Target sequence, a TPM domain-containing protein from Pseudomonadota: MVNIKRWFRHAFMPPWRWRILFPQTVLGGIEKAVKHSEYQHGGELRFAVENALALGQVWQGISARQRAIEVFSNLRVWDTEQNSGVLIYVLLADREVHIVADRGIAKCVAQAEWDVVAEAMQKEYRRGDFLHGSLQGIERITVLLATYFPPGADNPNELSNKPVIVK

Starting sequence, a 63-residue minibinder: RHFSGEELRRLSRWLRANFRILRAVYRIADTAAREYGLVEEGARVVRIAEETFAEHLRAALNQ

Predicted starting complex, target first:
């Protein structure tokens, strides 16, 4: 399968594109939303944005979904007592959003439900609305998490609320 | 549009890097045509590279 178009899409991606789409105001809004979300459920939520893949990865045919799983591992989103971590992963060069949930959540919430949220976020991003799309996505994930993982009496924050710019 | 000096410098660096890639693509396409007879294939790769670069450039100029 030839992916030359994808290769050039990643190769020509300006390295500062993420700063334009996710400026400090957007990143700050995301951080606050993640923090607020965690008062409403017992799970943990992380947000990661990657500008573009390394060109070797594109050449190897690594999908945005496969990369999301790798980033989940690299950020140690699995490092929770209840296996209750969720990653929102955005790959800007492919214009894709993928939501990866750990084992404890995957037992309760089908991947299709996460994929509906991811698709809705992608639609907002295509309109250029990165703040609104991110906040709405976080809100919908919060409802899913709160349904199956309500907050306990002692609900420690096990993972950072700060969005990560990968690489 | 008004670009700051910093914005112009980073855009210039990005343009220079991408022109190096495009020059390499042109050389590869020329070799493909002259040595292997792959004229249409080479032309297609050049078109894809140019269109993809133009798309990113338009986005960068409209930021």
């Amino acid at each position: 399968m030839v992916n030359i178009k994808r290769w050039f899409r990643h190769a020509f991606m300006p390295p500062w594109r993420w700063r334009i789409l996710f400026p400090q105001t957007v990143l700050g809004g995301i951080e606050k939303a993640v923090k607020h979300s965690e008062y409403q459920h017992g799970g943990e939520l992380r947000f990661a944005v990657e500008n573009a893949l390394a060109l070797g990865q594109v050449w190897q045919g690594i999908s945005a979904r496969q990369r999301a799983i790798e980033v989940f591992s690299n950020l140690r989103v699995w490092d929770t007592e209840q296996n209750s971590g969720v990653l929102i992963y955005v790959l800007l060069a492919d214009r894709e959003v993928h939501i990866v949930a750990d084992r404890g959540i995957a037992k309760c919430v089908a991947q299709a439900e996460w994929d509906v949220v991811a698709e809705a976020m992608q639609k907002e991003y295509r309109r250029g609305d990165f703040l609104h799309g991110s906040l709405q996505g976080i809100e919908r994930i919060t409802v899913l998490l709160a349904t199956y993982f309500p907050p306990g009496a002692d609900n420690p924050n096990e993972l950072s609320n700060k969005p990560v710019i990968v690489k | 549009r008004h670009f700051s000096g910093e914005e112009l410098r980073r855009l210039s660096r990005w343009l220079r890097a991408n022109f190096r890639i495009l020059r390499a693509v042109y050389r590869i396409a020329d070799t493909a045509a002259r040595e292997y007879g792959l004229v249409e294939e080479g032309a297609r790769v050049v078109r894809i590279a140019e269109e993809t670069f133009a798309e990113h450039l338009r986005a960068a100029l409209n930021q």

The site lay near the target's N terminus, where a helix presented the aromatic rings of Phe8 and Phe12 beside Lys5 and Arg9. A short loop, Met13 to Pro15, led into another helical segment carrying Trp16 and Ile20. The starting binder covered this largely hydrophobic surface with two helices and its terminal residue, Gln63. All structures and binding outcomes described here were computed, and none came from an experiment. Each trial was made on, and compared with, the best design so far, called the template.

## Trial 1: F53M

F53M was predicted to be harmful. Phe53, in the binder's second helix, rested against target Phe12, and methionine kept that contact. A flexible thioether chain may have supported the target's ring less well than a rigid aromatic partner did. Phe53 was retained.

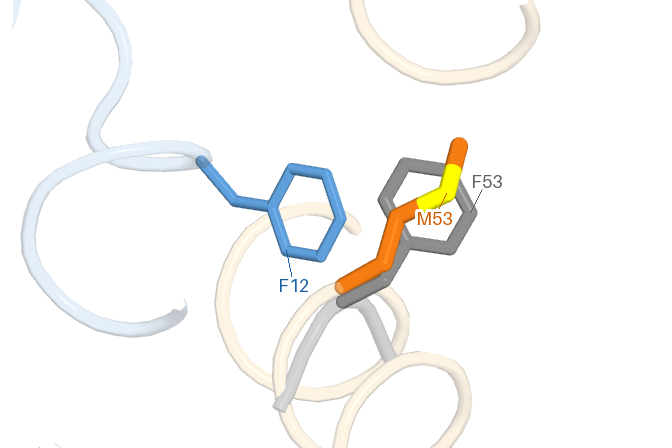
F53M beside target Phe12, with the old side chain in gray, the new one in orange and the target in blue, as in all close-ups. Only one of the repeated predictions is pictured each time, with dashes for its possible hydrogen bonds; only those that persist from model to model count as bonds in the text.

## Trial 2: L11I

L11I left the modelled interaction about as strong as before. Leucine and isoleucine at this first-helix position both contacted target Trp16, suggesting that the indole ring accepted either branching pattern in an aliphatic neighbor. The change was not carried forward.

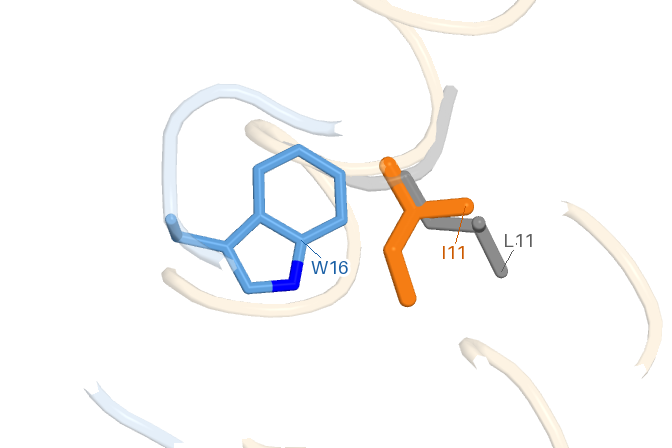
The binder's L11I change next to target Trp16.

## Trial 3: L11E+I48L

L11E+I48L was expected to reduce affinity greatly. In the template, Leu11 met target Trp16, while Ile48 in the second helix lay against target Lys5 and Phe8. The variant could not be placed reliably and was discarded. Replacing a hydrophobic partner of Trp16 with a carboxylate was a plausible cause, but neither change was tested alone.

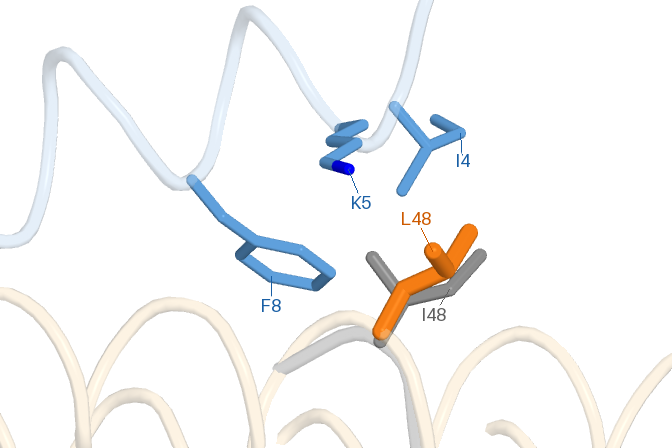
I48L shown with target Ile4, Lys5 and Phe8.

## Trial 4: R10V+N18H

With R10V+N18H, the modelled interaction became much weaker, and the template stood. Both positions lay in the first helix, where Arg10 had contacted target Trp16 and Asn18 target Phe12. Valine lacks arginine's reach and histidine is bulkier than asparagine, but without a dependable model of the complex, neither explanation could be checked.

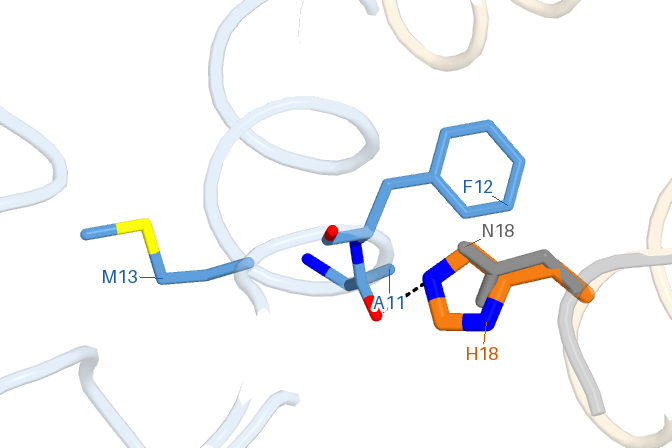
N18H among target Ala11, Phe12 and Met13.

## Trial 5: L11Y+I48Q

L11Y+I48Q was computed to be strongly unfavorable and was dropped. It substituted a large phenol for the leucine beside target Trp16, and a polar amide for the isoleucine beside target Lys5 and Phe8. The binder's placement became uncertain. Crowding at position 11, lost hydrophobic surface at position 48, or both could have been responsible.

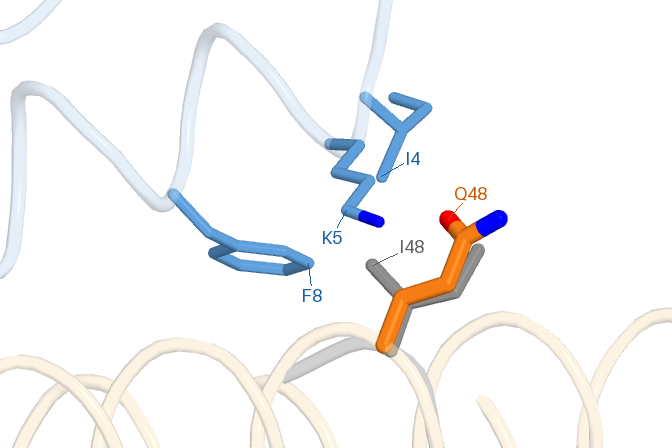
I48Q with Ile4, Lys5 and Phe8 of the target.

## Trial 6: L11F+L22I

The pair L11F+L22I was predicted to be very harmful. These first-helix leucines had touched target Trp16 and Phe12, respectively, and no trustworthy binding arrangement emerged after their replacement. Both new residues were hydrophobic, so size or shape probably mattered at one or both positions. The leucines were kept.

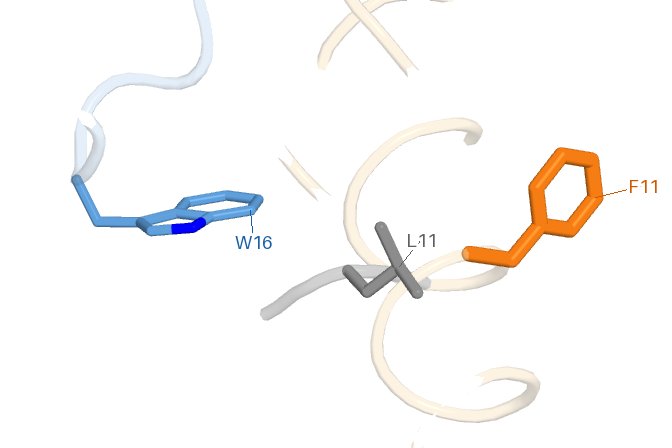
L11F near target Trp16, with the variant superimposed on the template's pose.

## Trial 7: V25P

V25P made the modelled interaction far weaker. Val25, in the first helix, had contacted target Phe8, whereas the variant had no well-defined position on the target. Proline lacks the backbone amide hydrogen needed for helical hydrogen bonding and may have distorted this part of the helix. The template was unchanged.

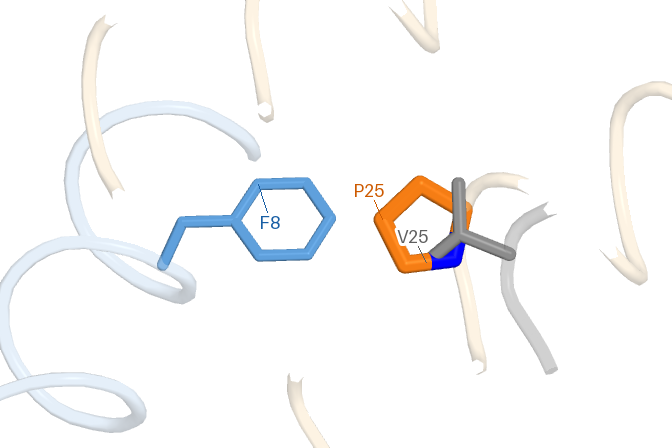
V25P near target Phe8, with the variant overlaid on the template's pose.

## Trial 8: T52V

T52V was expected to enhance affinity. Thr52, in the second helix, sat among target Phe8, Arg9 and Phe12; valine preserved those contacts and also reached target Lys5. The change exchanged a hydroxyl for a methyl group with little alteration in shape, which probably suited a surface made of aromatic rings and the aliphatic stems of basic residues. This variant became the template.

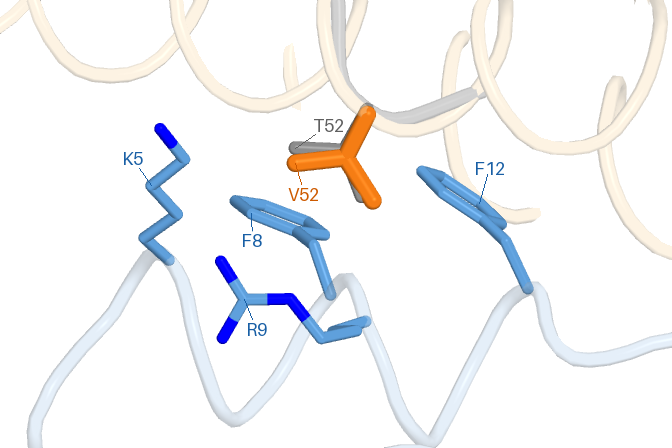
T52V among target Lys5, Phe8, Arg9 and Phe12.

## Trial 9: A17R+N18S

A17R+N18S was computed to be favorable. In the binder's first helix, Ala17 had made no consistent contact, whereas arginine was long enough to form a hydrogen bond with the backbone of target Ala11. Ser18 touched target Phe12, as asparagine had. The gain could have come from the new bond, the smaller residue beside the ring, or both. The two changes joined T52V in the template.

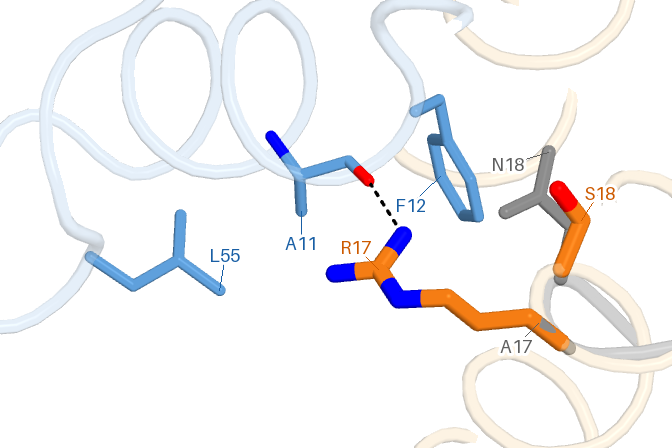
A17R and N18S with target Ala11, Phe12 and Leu55.

## Trial 10: V52L

The modelled interaction weakened with V52L. Leucine still met target Lys5, Phe8 and Arg9 but lost Phe12, and binder Ile48 lost its contact with target Phe8. A new salt bridge between binder Glu55 and target Arg95 did not compensate. The longer side chain appeared to disturb the close fit around the rings, and Val52 stayed.

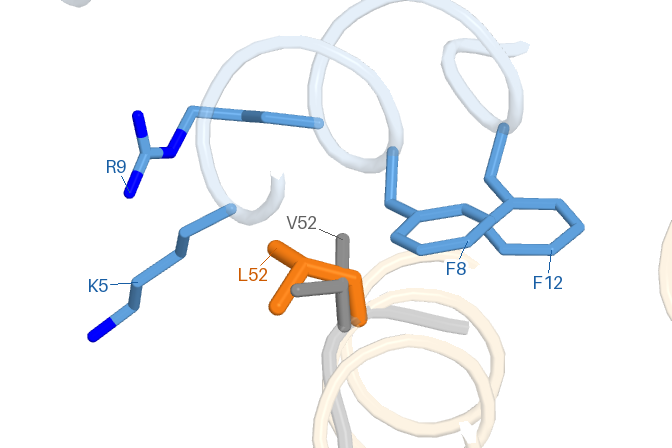
V52L shown against target Lys5, Phe8, Arg9 and Phe12.

## Trial 11: R17A+H56N

R17A+H56N was predicted to be harmless, though without benefit. Alanine gave up the hydrogen bond to target Ala11. In the second helix, His56 had bonded to the backbone of target Arg9 and touched Phe12, Met13 and Pro14; asparagine kept only the Phe12 and Pro14 contacts. Binder Gln63 also lost its hydrogen bond to target Trp16 and its contact with Ile20.

Meanwhile, binder Ala60 met target Trp16, and binder Glu55 formed a salt bridge with target Arg95. These gains may have offset the losses, or the lost hydrogen bonds may have contributed little. The template kept Arg17 and His56.

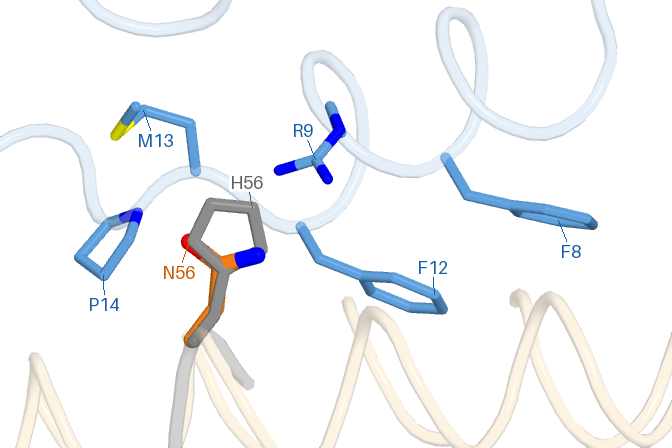
H56N with target Phe8, Arg9, Phe12, Met13 and Pro14.

## Trial 12: L11I

L11I, repeated on the current template, was expected to leave affinity essentially unchanged. Isoleucine again maintained leucine's contact with target Trp16. The salt bridge between binder Glu55 and target Arg95 appeared here too, without evident benefit, and the change was not adopted.

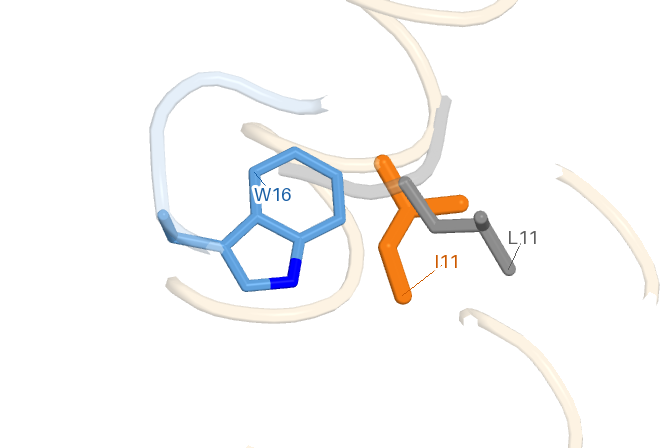
Binder position 11 with the L11I change, beside target Trp16.

## Trial 13: A49S+Q63N

A large loss of affinity was predicted for A49S+Q63N, and the pair was set aside. Ala49, in the second helix, had lain against target Phe8, while terminal Gln63 hydrogen-bonded to target Trp16 and touched Ile20. The variant gave no reliable complex. Because the Gln63 contacts had disappeared in trial 11 without a net penalty, a hydroxyl beside Phe8 was the more suspect change, although it was not isolated.

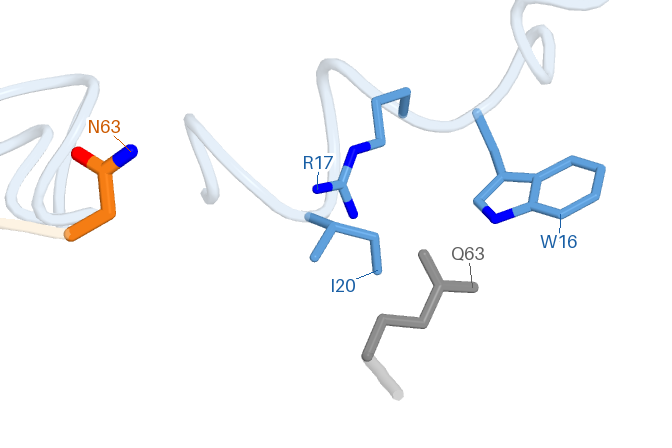
Q63N near target Trp16, Arg17 and Ile20, with the variant placed in the template's pose.

## Trial 14: R10Y+V45K

R10Y+V45K was computed to be highly unfavorable. Tyrosine preserved the contact of binder Arg10 with target Trp16 and removed a positive charge close to target Arg19. In the second helix, however, lysine only grazed target Phe8, against which Val45 had rested. A charged residue at this hydrophobic contact seemed the likelier cause, though a cost from tyrosine could not be excluded. Neither change was kept.

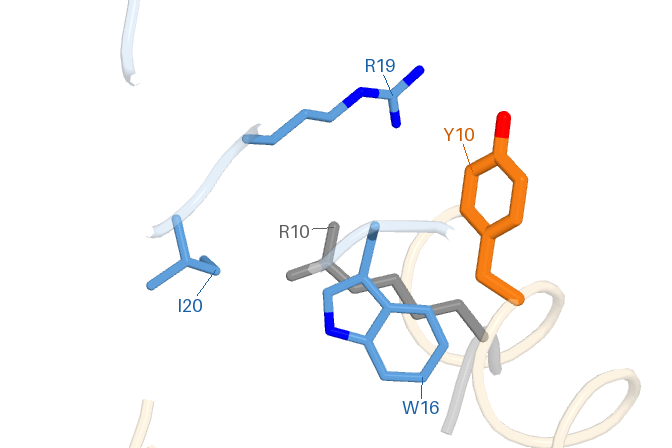
R10Y beside target Trp16, Arg19 and Ile20.

## Trial 15: L22M+A49V

L22M+A49V was expected to reduce affinity. Met22 retained leucine's contact with target Phe12, and Val49 touched Phe12 in addition to alanine's partner, Phe8. Target Phe8 gained a contact with binder Ile21 but lost those with Val45 and Ile48. Extra bulk at position 49 may have displaced these neighbors, although methionine could also have contributed. The template remained as it was.

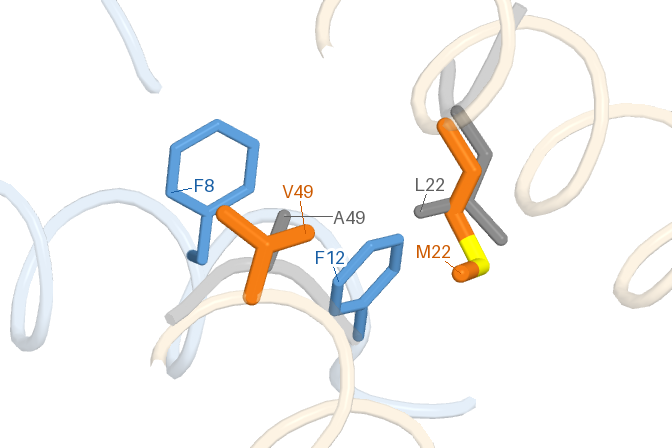
L22M and A49V around target Phe8 and Phe12.

## Trial 16: I48V

I48V was computed to be roughly neutral. The shorter side chain still contacted target Lys5 but no longer reached Phe8. That contact with the ring therefore seemed dispensable, and its loss alone was unlikely to explain trials 10 and 15. With no gain from valine, Ile48 was retained.

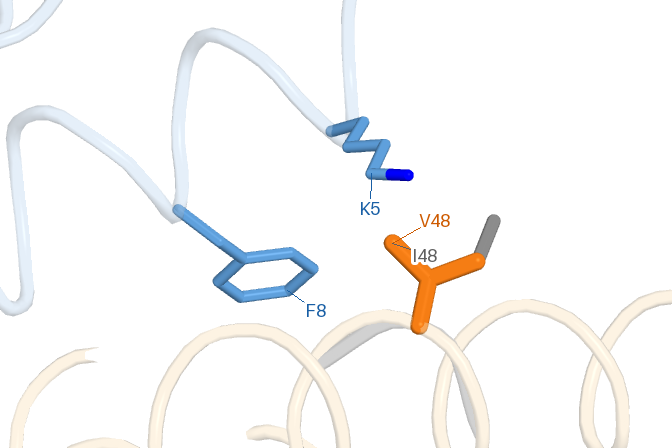
I48V next to target Lys5 and Phe8.

## Trial 17: R17P+V52I

After R17P+V52I, the modelled interaction was much weaker. Binder Arg17 had bonded to the backbone of target Ala11, and Val52 had fitted among target Lys5, Phe8, Arg9 and Phe12. The new contacts could not be assigned with confidence. Proline may have disrupted the first helix, and isoleucine may have been too large, as leucine had appeared to be. Both were rejected.

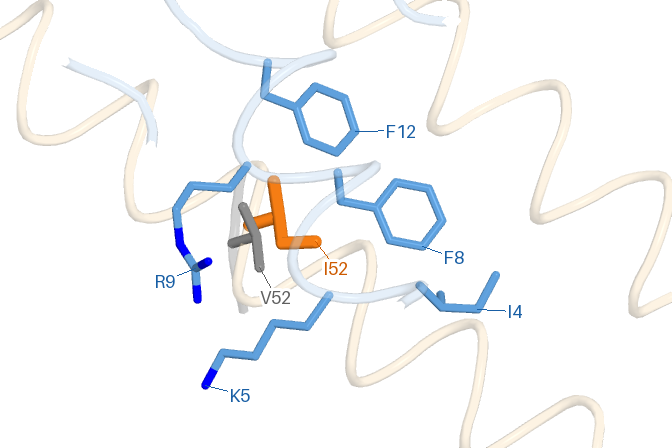
V52I with target Ile4, Lys5, Phe8, Arg9 and Phe12, the variant superimposed on the template's pose.

## Trial 18: W14I+A49I

W14I+A49I was predicted to be severely harmful and was not retained. Trp14, in the first helix, had hydrogen-bonded to the backbone of target Phe12 and spanned Phe12, Pro14 and Trp16. Isoleucine offered neither the indole's hydrogen-bond donor nor its broad face, while at position 49 it added considerable bulk where alanine had met target Phe8. Either change could have mattered, and the variant's binding geometry was unresolved.

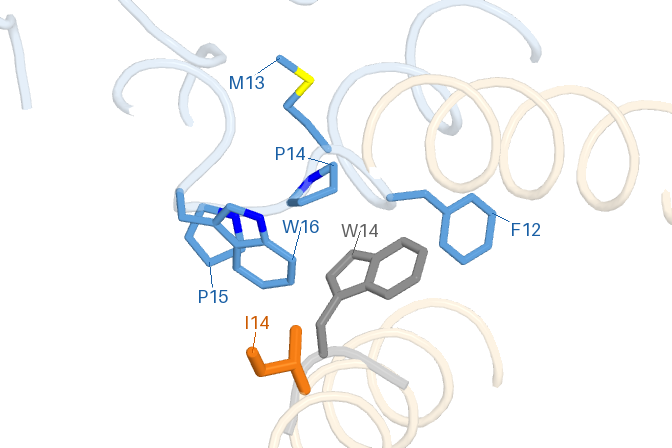
W14I with target Phe12, Met13, Pro14, Pro15 and Trp16, the variant overlaid on the template's pose.

## Trial 19: S18P

S18P weakened the modelled interaction. Proline touched target Phe12 as serine had, and binder Ile21 gained a contact with target Trp7, so the contacts did not explain the decline. Strain from proline within the first helix was a possible reason. Ser18 was kept.

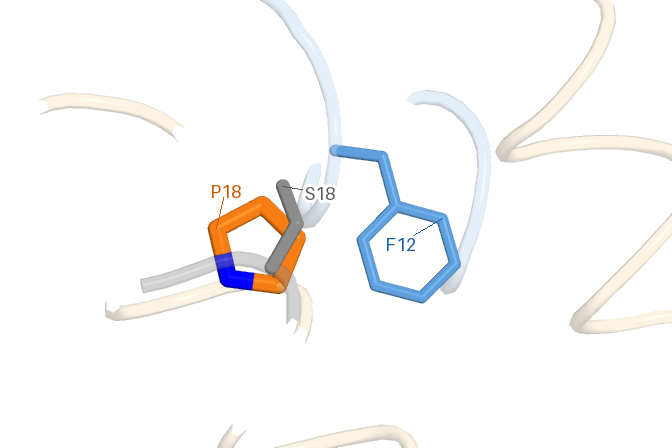
The binder's S18P change beside target Phe12.

## Final design and target preferences

The best design was that of trial 9, carrying A17R+N18S+T52V. Its interface was modelled with confidence, and its predicted binding was far stronger than that of the starting design.

Final sequence: RHFSGEELRRLSRWLRRSFRILRAVYRIADTAAREYGLVEEGARVVRIAEEVFAEHLRAALNQ

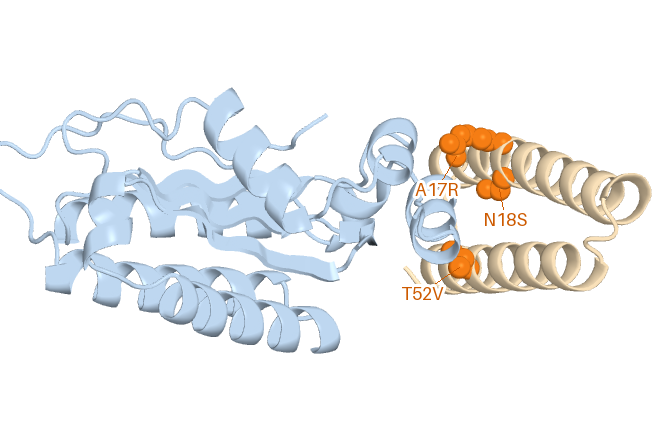
The whole final complex, with the target in pale blue, the binder in pale orange and the side chains changed by A17R+N18S+T52V as orange spheres.

The predictions favored a closely fitted, mostly nonpolar surface around target Phe8 and Phe12. Binder Val25, Val45, Ile48 and Ala49 covered Phe8, while Ile21, Leu22 and Phe53 covered Phe12, with phenylalanine preferred to methionine at position 53. Position 52 bridged the two rings and gave the clearest lesson: compact, hydrophobic valine was preferred to both polar threonine and longer leucine. Modest aliphatic substitutions were tolerated at position 48, which accepted valine, and at position 11, which accepted isoleucine against target Trp16.

Around the target's loop, the favored design combined packing with hydrogen bonds to the backbone through binder Trp14 and His56. A long donor at position 17 and a small serine at position 18 were predicted to help as a pair, although binder Arg17 and His56 could be replaced together at no apparent cost.

The predictions argued against proline in the first helix. They also disfavored variants with charged or polar residues at positions 11, 45, 48 or 49, added bulk at position 49, or replacements for Trp14 or Leu22, though that evidence came only from paired changes. The outlying salt bridge to target Arg95 never accompanied an improvement, which suggested giving priority to the fit around the target's aromatic rings.